Researcher: A binder for this colicin immunity protein has to satisfy backbone hydrogen-bonding groups and charged side chains while covering the nonpolar patches between them. Which nanobody side chains suit that mixture?

The target sequence is: MSIDKLRVYTNPNEFFTLGGSVIMKLTPQAAIGVCEIATNKNLVISRIEGFIWHCNTGKFEARLDAIWDGLVNPGNDLEKVEKNNKEAIENIKEDEKNGHNVFIITIAKKR

The starting nanobody is: QVQLVETGGGLVQAGGSLRLSCAASGNISSILTMGWFRQAPGKQRELVAAINSGGGRAYADSVKGRFTISRDNTKGSVYLQMNSLKPEDTAVYYCAATLRPTRVTSYDYWGRGTQVTVSS

Backbone model:
């Protein structure tokens, strides 16, 4: 089963089962859930992109100030992963306050 | 401490190309994200392009498709290839770097800038 690029997903578990990094659109609550599950899996959030969906015009607005970059290679340091992913969550919450209602998350590749 | 030095600016005709380089020195192994900003006279400084240590990129809409950012993590260098230049690209271009997770528009270290002038 492949990701529907036109769909905004609400279930954070589908991000992991379908391989949603870089491509899956998420609601704010689902994006937070992805960050929480990522921490439990020792996965680091390397980028979050926030968008404003304008339901009255049917368009997504992309803004550079809603792009957040996290750590890419923290090694096996669980505390760095946890701290990074908590900062990612705080970024999602701040962007939600500013009207961002769709998010795309990148998980750093392990190497 | 990180120091940044830009090179490659100059005068070019519209439609031409320039390649900007930024050399970082100091604690380069800790640099997370590098970017290019520009500021035209009387305008606010704006992000042009950014690249993180994993190769993730971001571009301003006004330069998308024309400019390409690239990075050499071992040298601590970042480059901006600018093609199809327009007079509105005329500005001082600044290199910037950050060592911490943050928004792609937020940077702690800045170069002195290099002038790019595009004549019509």
């Amino acid at each position: 089963m492949s990701i529907d690029k036109l769909r905004v997903y609400t279930n954070p578990n589908e991000f992991f089962t379908l391989g949603g990094s870089v491509i899956m659109k998420l609601t704010p609550q689902a994006a937070i859930g992805v960050c929480e599950i990522a921490t439990n899996k020792n996965l680091v959030i390397s980028r979050i992109e926030g968008f404003i969906w304008h339901c009255n015009t049917g368009k997504f607005e992309a803004r550079l100030d809603a792009i957040w970059d996290g750590l890419v290679n923290p090694g096996n340091d669980l505390e760095k992963v946890e701290k990074n992913n908590k900062e990612a969550i705080e970024n999602i919450k701040e962007d939600e306050k500013n009207g961002h209602n769709v998010f795309i998350i990148t998980i750093a590749k392990k190497r | 401490q990180v120091q940044l030095v830009e090179t490659g600016g100059g005068l070019v005709q519209a439609g031409g190309s320039l390649r900007l380089s930024c050399a970082a020195s100091g604690n380069i192994s800790s640099i997370l994200t590098m970017g290019w900003f520009r500021q035209a006279p009387g305008k606010q400084r704006e992000l042009v392009a950014a690249i993180n240590s994993g190769g993730g990129r971001a571009y301003a809409d006004s330069v998308k498709g024309r400019f390409t950012i690239s990075r050499d993590n071992t040298k601590g260098s970042v480059y901006l290839q600018m093609n199809s230049l327009k007079p509105e690209d005329t500005a001082v271009y600044y290199c910037a770097a950050t060592l911490r997770p943050t928004r792609v528009t937020s940077y702690d270290y800045w170069g002195r800038g290099t002038q790019v002038t595009v004549s019509s």

Modeller: Every structure and binding effect here is computed, not measured. Numbering runs sequentially along each chain, without an antibody scheme. The nanobody's CDR3 lies along the target strand I67 to D69, with CDR1, CDR2 and framework L47 touching the surroundings. Each trial mutates the parent sequence, the best nanobody so far, and is compared with it.

Researcher: What does P101->K/T102->I do in CDR3?

Modeller: The modelled interface deteriorates sharply. In the parent sequence, P101 rests against target W68, G70 and L71, while T102 pairs backbone to backbone with target D69. The variant cannot be placed reliably, so its contacts are unknown, and neither mutation can be blamed alone.

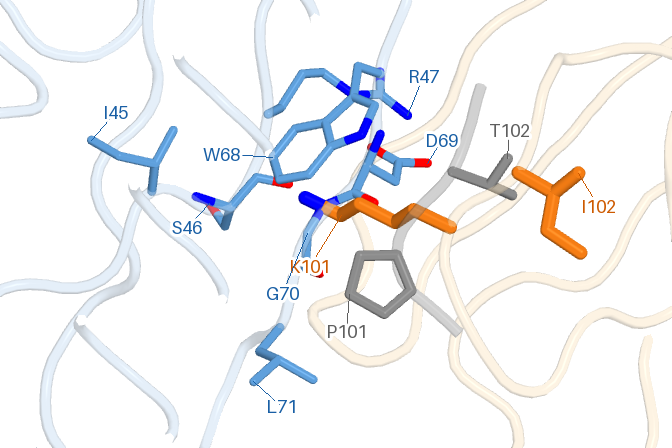
P101->K/T102->I overlaid on the parent pose, with old side chains gray, new ones orange and target residues, including W68 to L71, blue. Here and below, any dashes link polar atoms that lie close in one sampled model; some don't hold up in repeat predictions, and the text doesn't count them.

Researcher: And R57->L/V104->M, spanning CDR2 and CDR3?

Modeller: Computed binding goes down. Position 57 keeps its backbone hydrogen bond to target R47, and position 104 keeps both its backbone pairing and its packing with target I67. These unchanged contacts do not explain the decline.

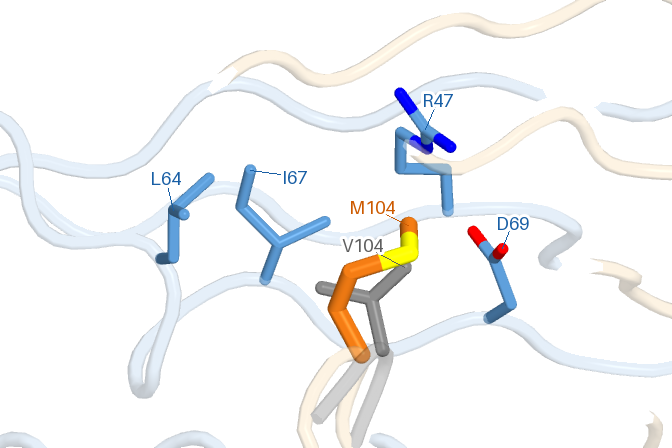
V104->M beside target R47, L64, I67 and D69.

Researcher: What about R103->L in CDR3?

Modeller: Computed binding goes down steeply. R103 hydrogen-bonds to the target's D65 backbone and N91, and forms salt bridges with its E94 and D95. Leucine's side chain can do none of this, which probably explains why the variant has no dependable placement.

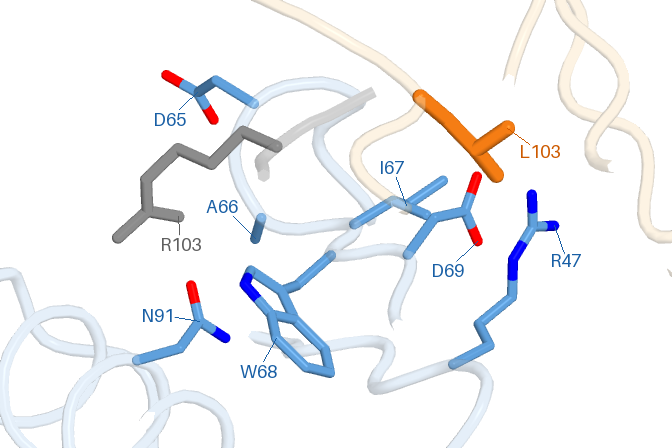
R103->L overlaid on the parent pose, near target D65, W68 and N91.

Researcher: How does S53->I in CDR2 fare?

Modeller: Computed binding holds about level. Serine only grazes target V72, whereas isoleucine sits against it. The added nonpolar contact brings no clear predicted benefit, so the mutation is not kept.

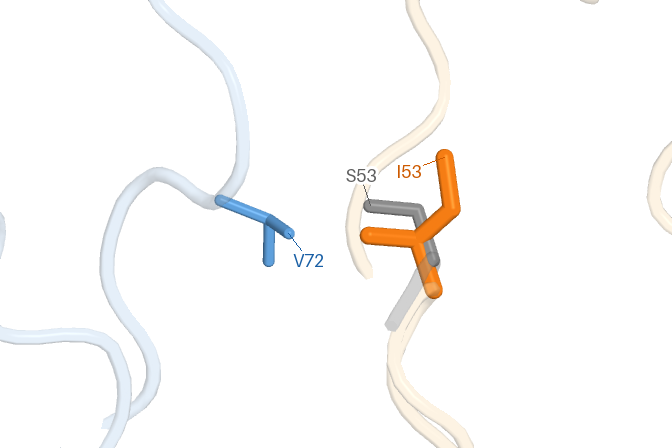
S53->I beside target V72.

Researcher: What follows from T105->M in CDR3?

Modeller: The modelled interface deteriorates greatly. Threonine lies against target L64 and D65, but methionine retains only the D65 contact. A short, branched side chain may fit this target loop better than a long, flexible one.

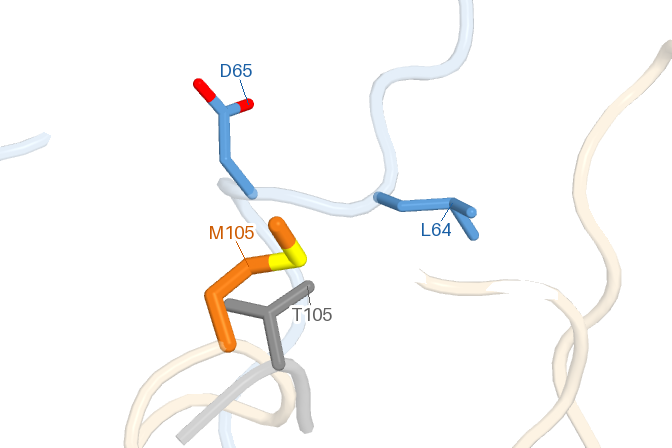
T105->M beside target L64 and D65.

Researcher: Suppose CDR2 and CDR3 change together, with G56->L/R103->I?

Modeller: Computed binding goes far down, and no trustworthy pose emerges. G56 only brushes target R47 in the parent sequence, while R103 has its polar network. Losing that network is a plausible cause, given the result with leucine at 103, although G56->L may contribute.

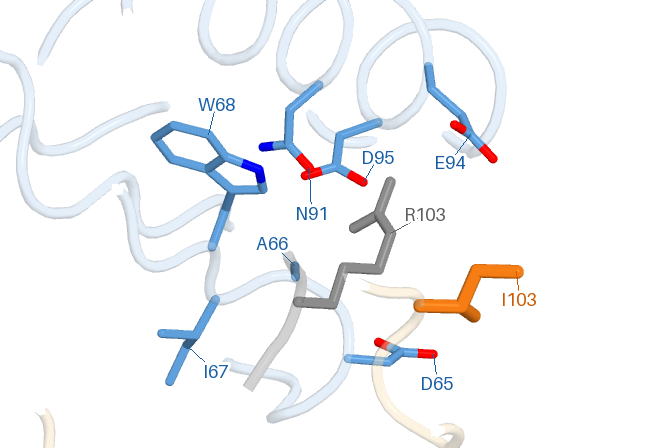
R103->I overlaid on the parent pose, near target D65, N91, E94 and D95.

Researcher: What happens with S53->A/T102->G?

Modeller: The modelled interface improves, and both mutations enter the parent sequence. A53 settles against target V72, which serine hardly reaches, and G102 preserves the backbone pairing with target D69. Alanine may supply a compact nonpolar contact, and glycine may ease the loop against the strand, but this trial cannot divide the credit.

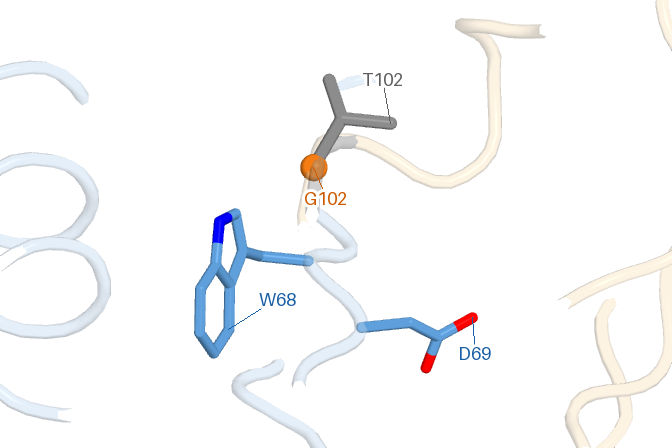
T102->G beside target W68 and D69.

Researcher: Does R57->K in CDR2 matter?

Modeller: Computed binding is essentially unchanged, so R57 stays. Lysine keeps both the positive charge and the backbone hydrogen bond to target R47, a bond that evidently does not require arginine.

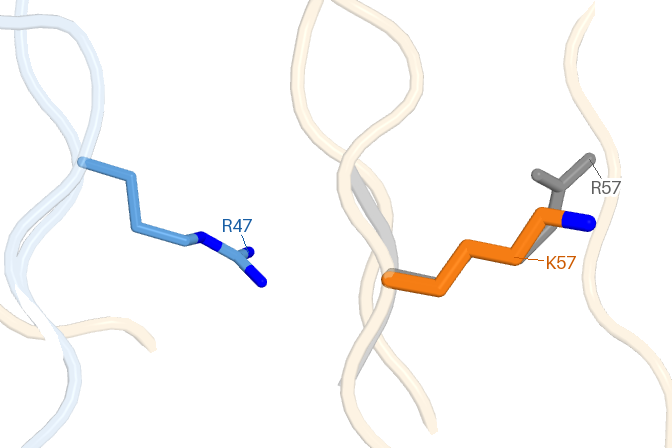
R57->K beside target R47.

Researcher: And L32->S, in CDR1?

Modeller: The modelled interface deteriorates markedly. Leucine covers target G70 and L71, whereas serine merely skims G70. Binder T33 gains a hydrogen bond to target D69, but that apparently cannot replace the nonpolar cover over this loop.

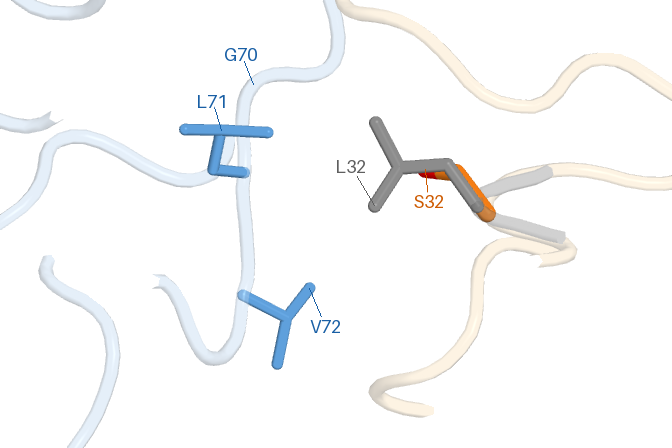
L32->S beside target G70, L71 and V72.

Researcher: What comes of N52->P/Y59->D in CDR2?

Modeller: Computed binding goes down heavily. Proline still touches target D69 but cannot donate the hydrogen bond that asparagine supplies. Position 59 scarcely meets target L64 with either side chain. The lost bond is a reasonable suspect, though proline's backbone constraint or the new negative charge could also matter.

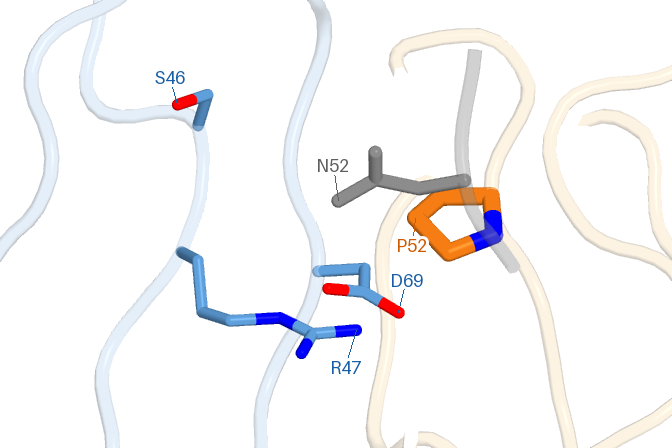
N52->P beside target S46, R47 and D69.

Researcher: How about G56->D in the same loop?

Modeller: The modelled interface is about as good as before, and glycine stays. Aspartate rests against target R47, replacing the backbone hydrogen bond that G56 makes to it in the current parent sequence. Despite the opposite charges, no salt bridge is predicted.

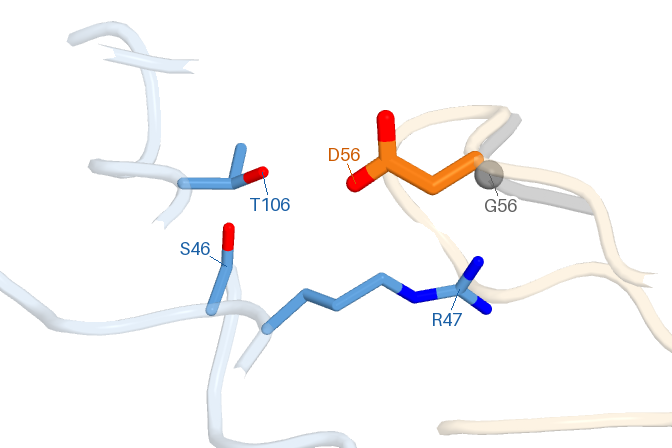
G56->D beside target S46, R47 and T106.

Researcher: What does P101->G do by itself?

Modeller: It sends computed binding far down. Proline's ring fits against target W68, G70 and L71, while glycine makes only glancing contact with target D69 and G70. Lost packing is a likely cause, perhaps compounded by a looser CDR3.

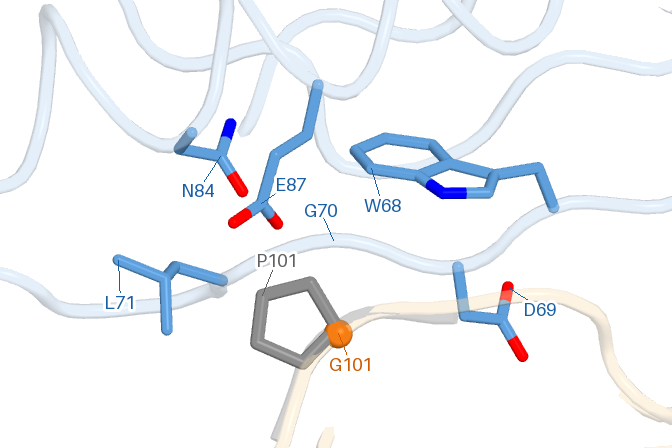
P101->G beside target W68, D69, G70 and L71.

Researcher: One residue along, what is the effect of G102->L?

Modeller: The modelled interface deteriorates drastically. The backbone pairing with target D69 survives, and binder T33 gains a hydrogen bond to the same residue, but binder R103 loses its salt bridge to target E94. Those changes alone do not clearly account for so large a decline. Position 102 meets the target through its main chain, so a bulky side chain may hinder the loop's fit while adding no packing of its own.

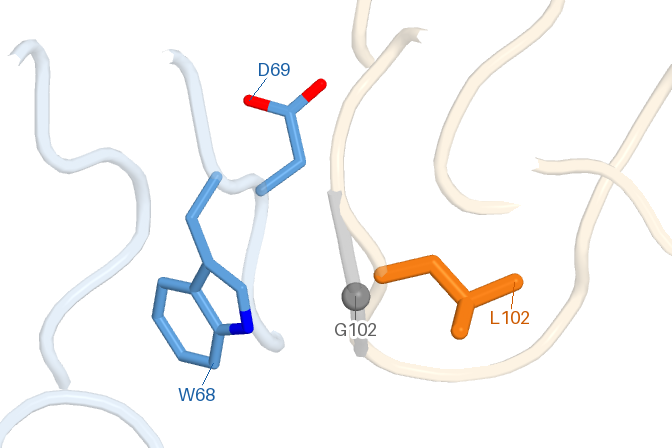
G102->L beside target W68 and D69.

Researcher: And A58->L in CDR2?

Modeller: The modelled interface deteriorates severely. Alanine lightly touches target R47, L64 and I67, and leucine presses against R47 and I67. Binder V104 gains contact with target D69, but binder N52 loses its hydrogen bond and packing there, and binder G56 loses its backbone bond to target R47. The extra bulk seems to displace CDR2.

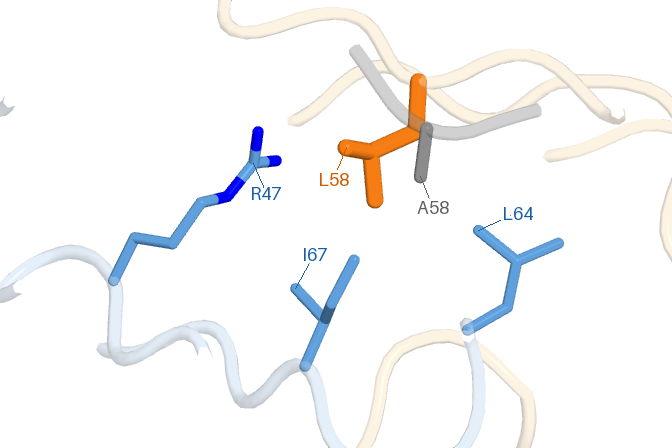
A58->L beside target R47, L64 and I67.

Researcher: What is the result of P101->I/V104->F?

Modeller: Computed binding goes down by a wide margin. I101 keeps proline's partners and adds target E87. F104 keeps the backbone bond and packing with target I67 and adds target R47 and D69, while binder T33 gains a hydrogen bond to that aspartate. The contacts do not explain the loss, though crowding or reduced loop rigidity might.

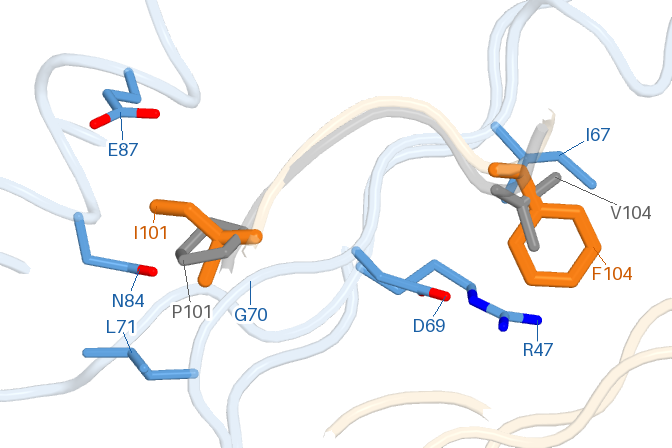
P101->I/V104->F among target R47, I67, D69, L71 and E87.

Researcher: How does R103->K compare?

Modeller: Computed binding goes up, and K103 joins the parent sequence. Lysine keeps the hydrogen bonds to the target's D65 backbone and N91, along with the salt bridge to its D95. It gives up the bridge to target E94 and adds packing against target D65. Its smaller charged group may fit this acidic region between loop and helix more comfortably.

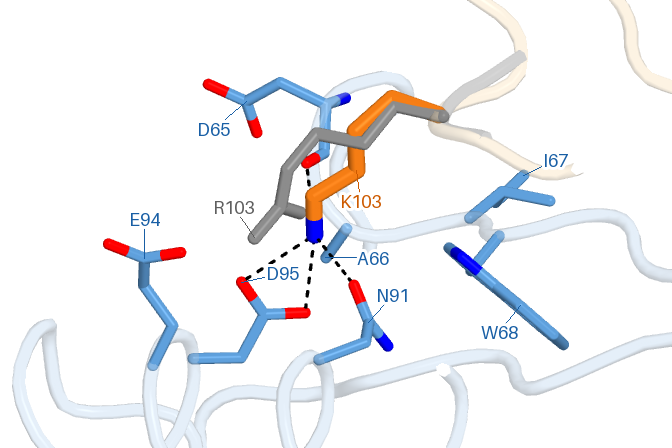
R103->K beside target D65, N91, E94 and D95.

Researcher: Back in CDR2, what does G56->Y do?

Modeller: Computed binding stays roughly where it is, and the parent sequence retains glycine. The backbone hydrogen bond to target R47 gives way to tyrosine lying against target T106. As with aspartate here, one contact seems to be traded for another of similar worth.

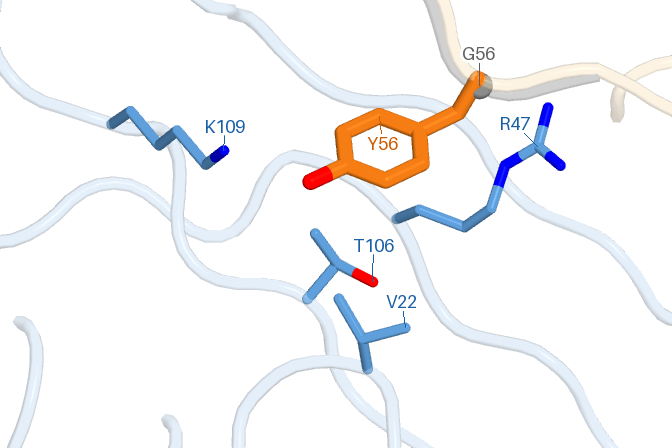
G56->Y beside target V22, R47, T106 and K109.

Researcher: How does the pair A53->G/K103->R fare?

Modeller: The modelled interface deteriorates. Without alanine's methyl group, position 53 hardly reaches target V72. Arginine recovers the salt bridge to target E94 but lacks lysine's packing against target D65. The result agrees with the earlier preference for lysine, so it cannot show how much the change at 53 costs by itself.

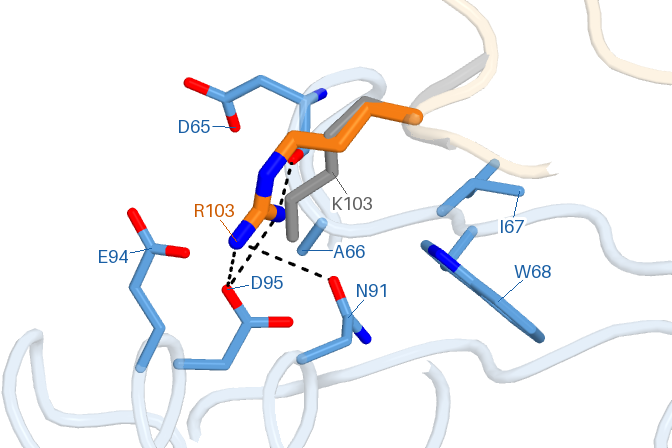
K103->R beside target D65, N91, E94 and D95.

Researcher: And G102->V in CDR3?

Modeller: With valine, computed binding goes down. The backbone pairing with target D69 persists, and binder T105 gains contact with target D65, so the contacts offer no explanation. Glycine may allow a backbone shape or a close approach that both valine and leucine make harder.

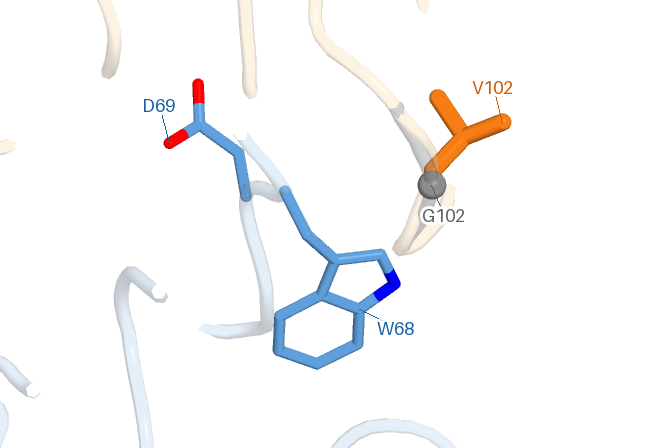
G102->V beside target W68 and D69.

Researcher: Which design comes out best overall?

Modeller: The nanobody carrying S53->A/T102->G/R103->K. Its computed binding is far above that of the starting design, and its interface is predicted with confidence.

Its sequence is: QVQLVETGGGLVQAGGSLRLSCAASGNISSILTMGWFRQAPGKQRELVAAINAGGGRAYADSVKGRFTISRDNTKGSVYLQMNSLKPEDTAVYYCAATLRPGKVTSYDYWGRGTQVTVSS

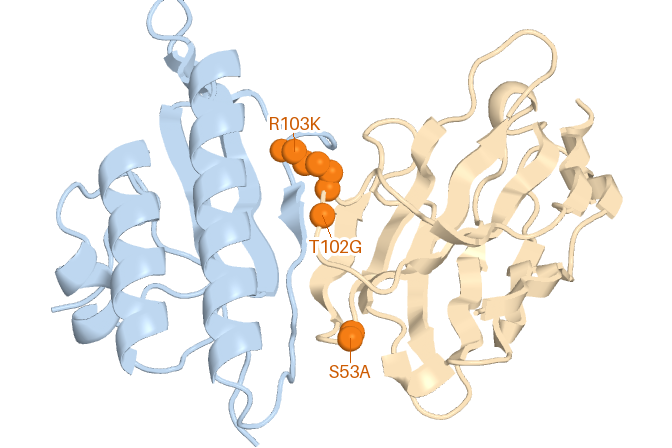
The whole final complex, with the target pale blue, the binder pale orange and the side chains that differ from the start as orange spheres.

Researcher: What, then, does this target want from a binder?

Modeller: The predictions favor a CDR3 that pairs its backbone with the target strand, position 102 with target D69 and position 104 with target I67. Glycine does best at 102, although its gain comes together with alanine at 53. Proline suits 101, against target W68, G70 and L71, and compact valine and threonine serve at 104 and 105, against target I67 and L64. Position 103 calls for a positively charged hydrogen-bond donor that reaches target D65, N91 and D95, with lysine preferred to arginine.

Around that core, the favored design has nonpolar leucine at 32 over target G70 and L71, asparagine at 52 bonding to target D69, and small alanines at 53 and 58. Positions 56 and 57 meet target R47 through backbone bonds and accept some substitutions with little predicted change.

The predictions argue against a nonpolar residue at 103, against stripping the packing side chains from 32 or 101, and against added bulk at 58, 102 or 105. Larger residues at 104 are also suspect, though they appear only alongside other mutations. On this surface, extra contacts alone do not promise a better modelled interface, and side chains that leave the loops well seated appear to matter more.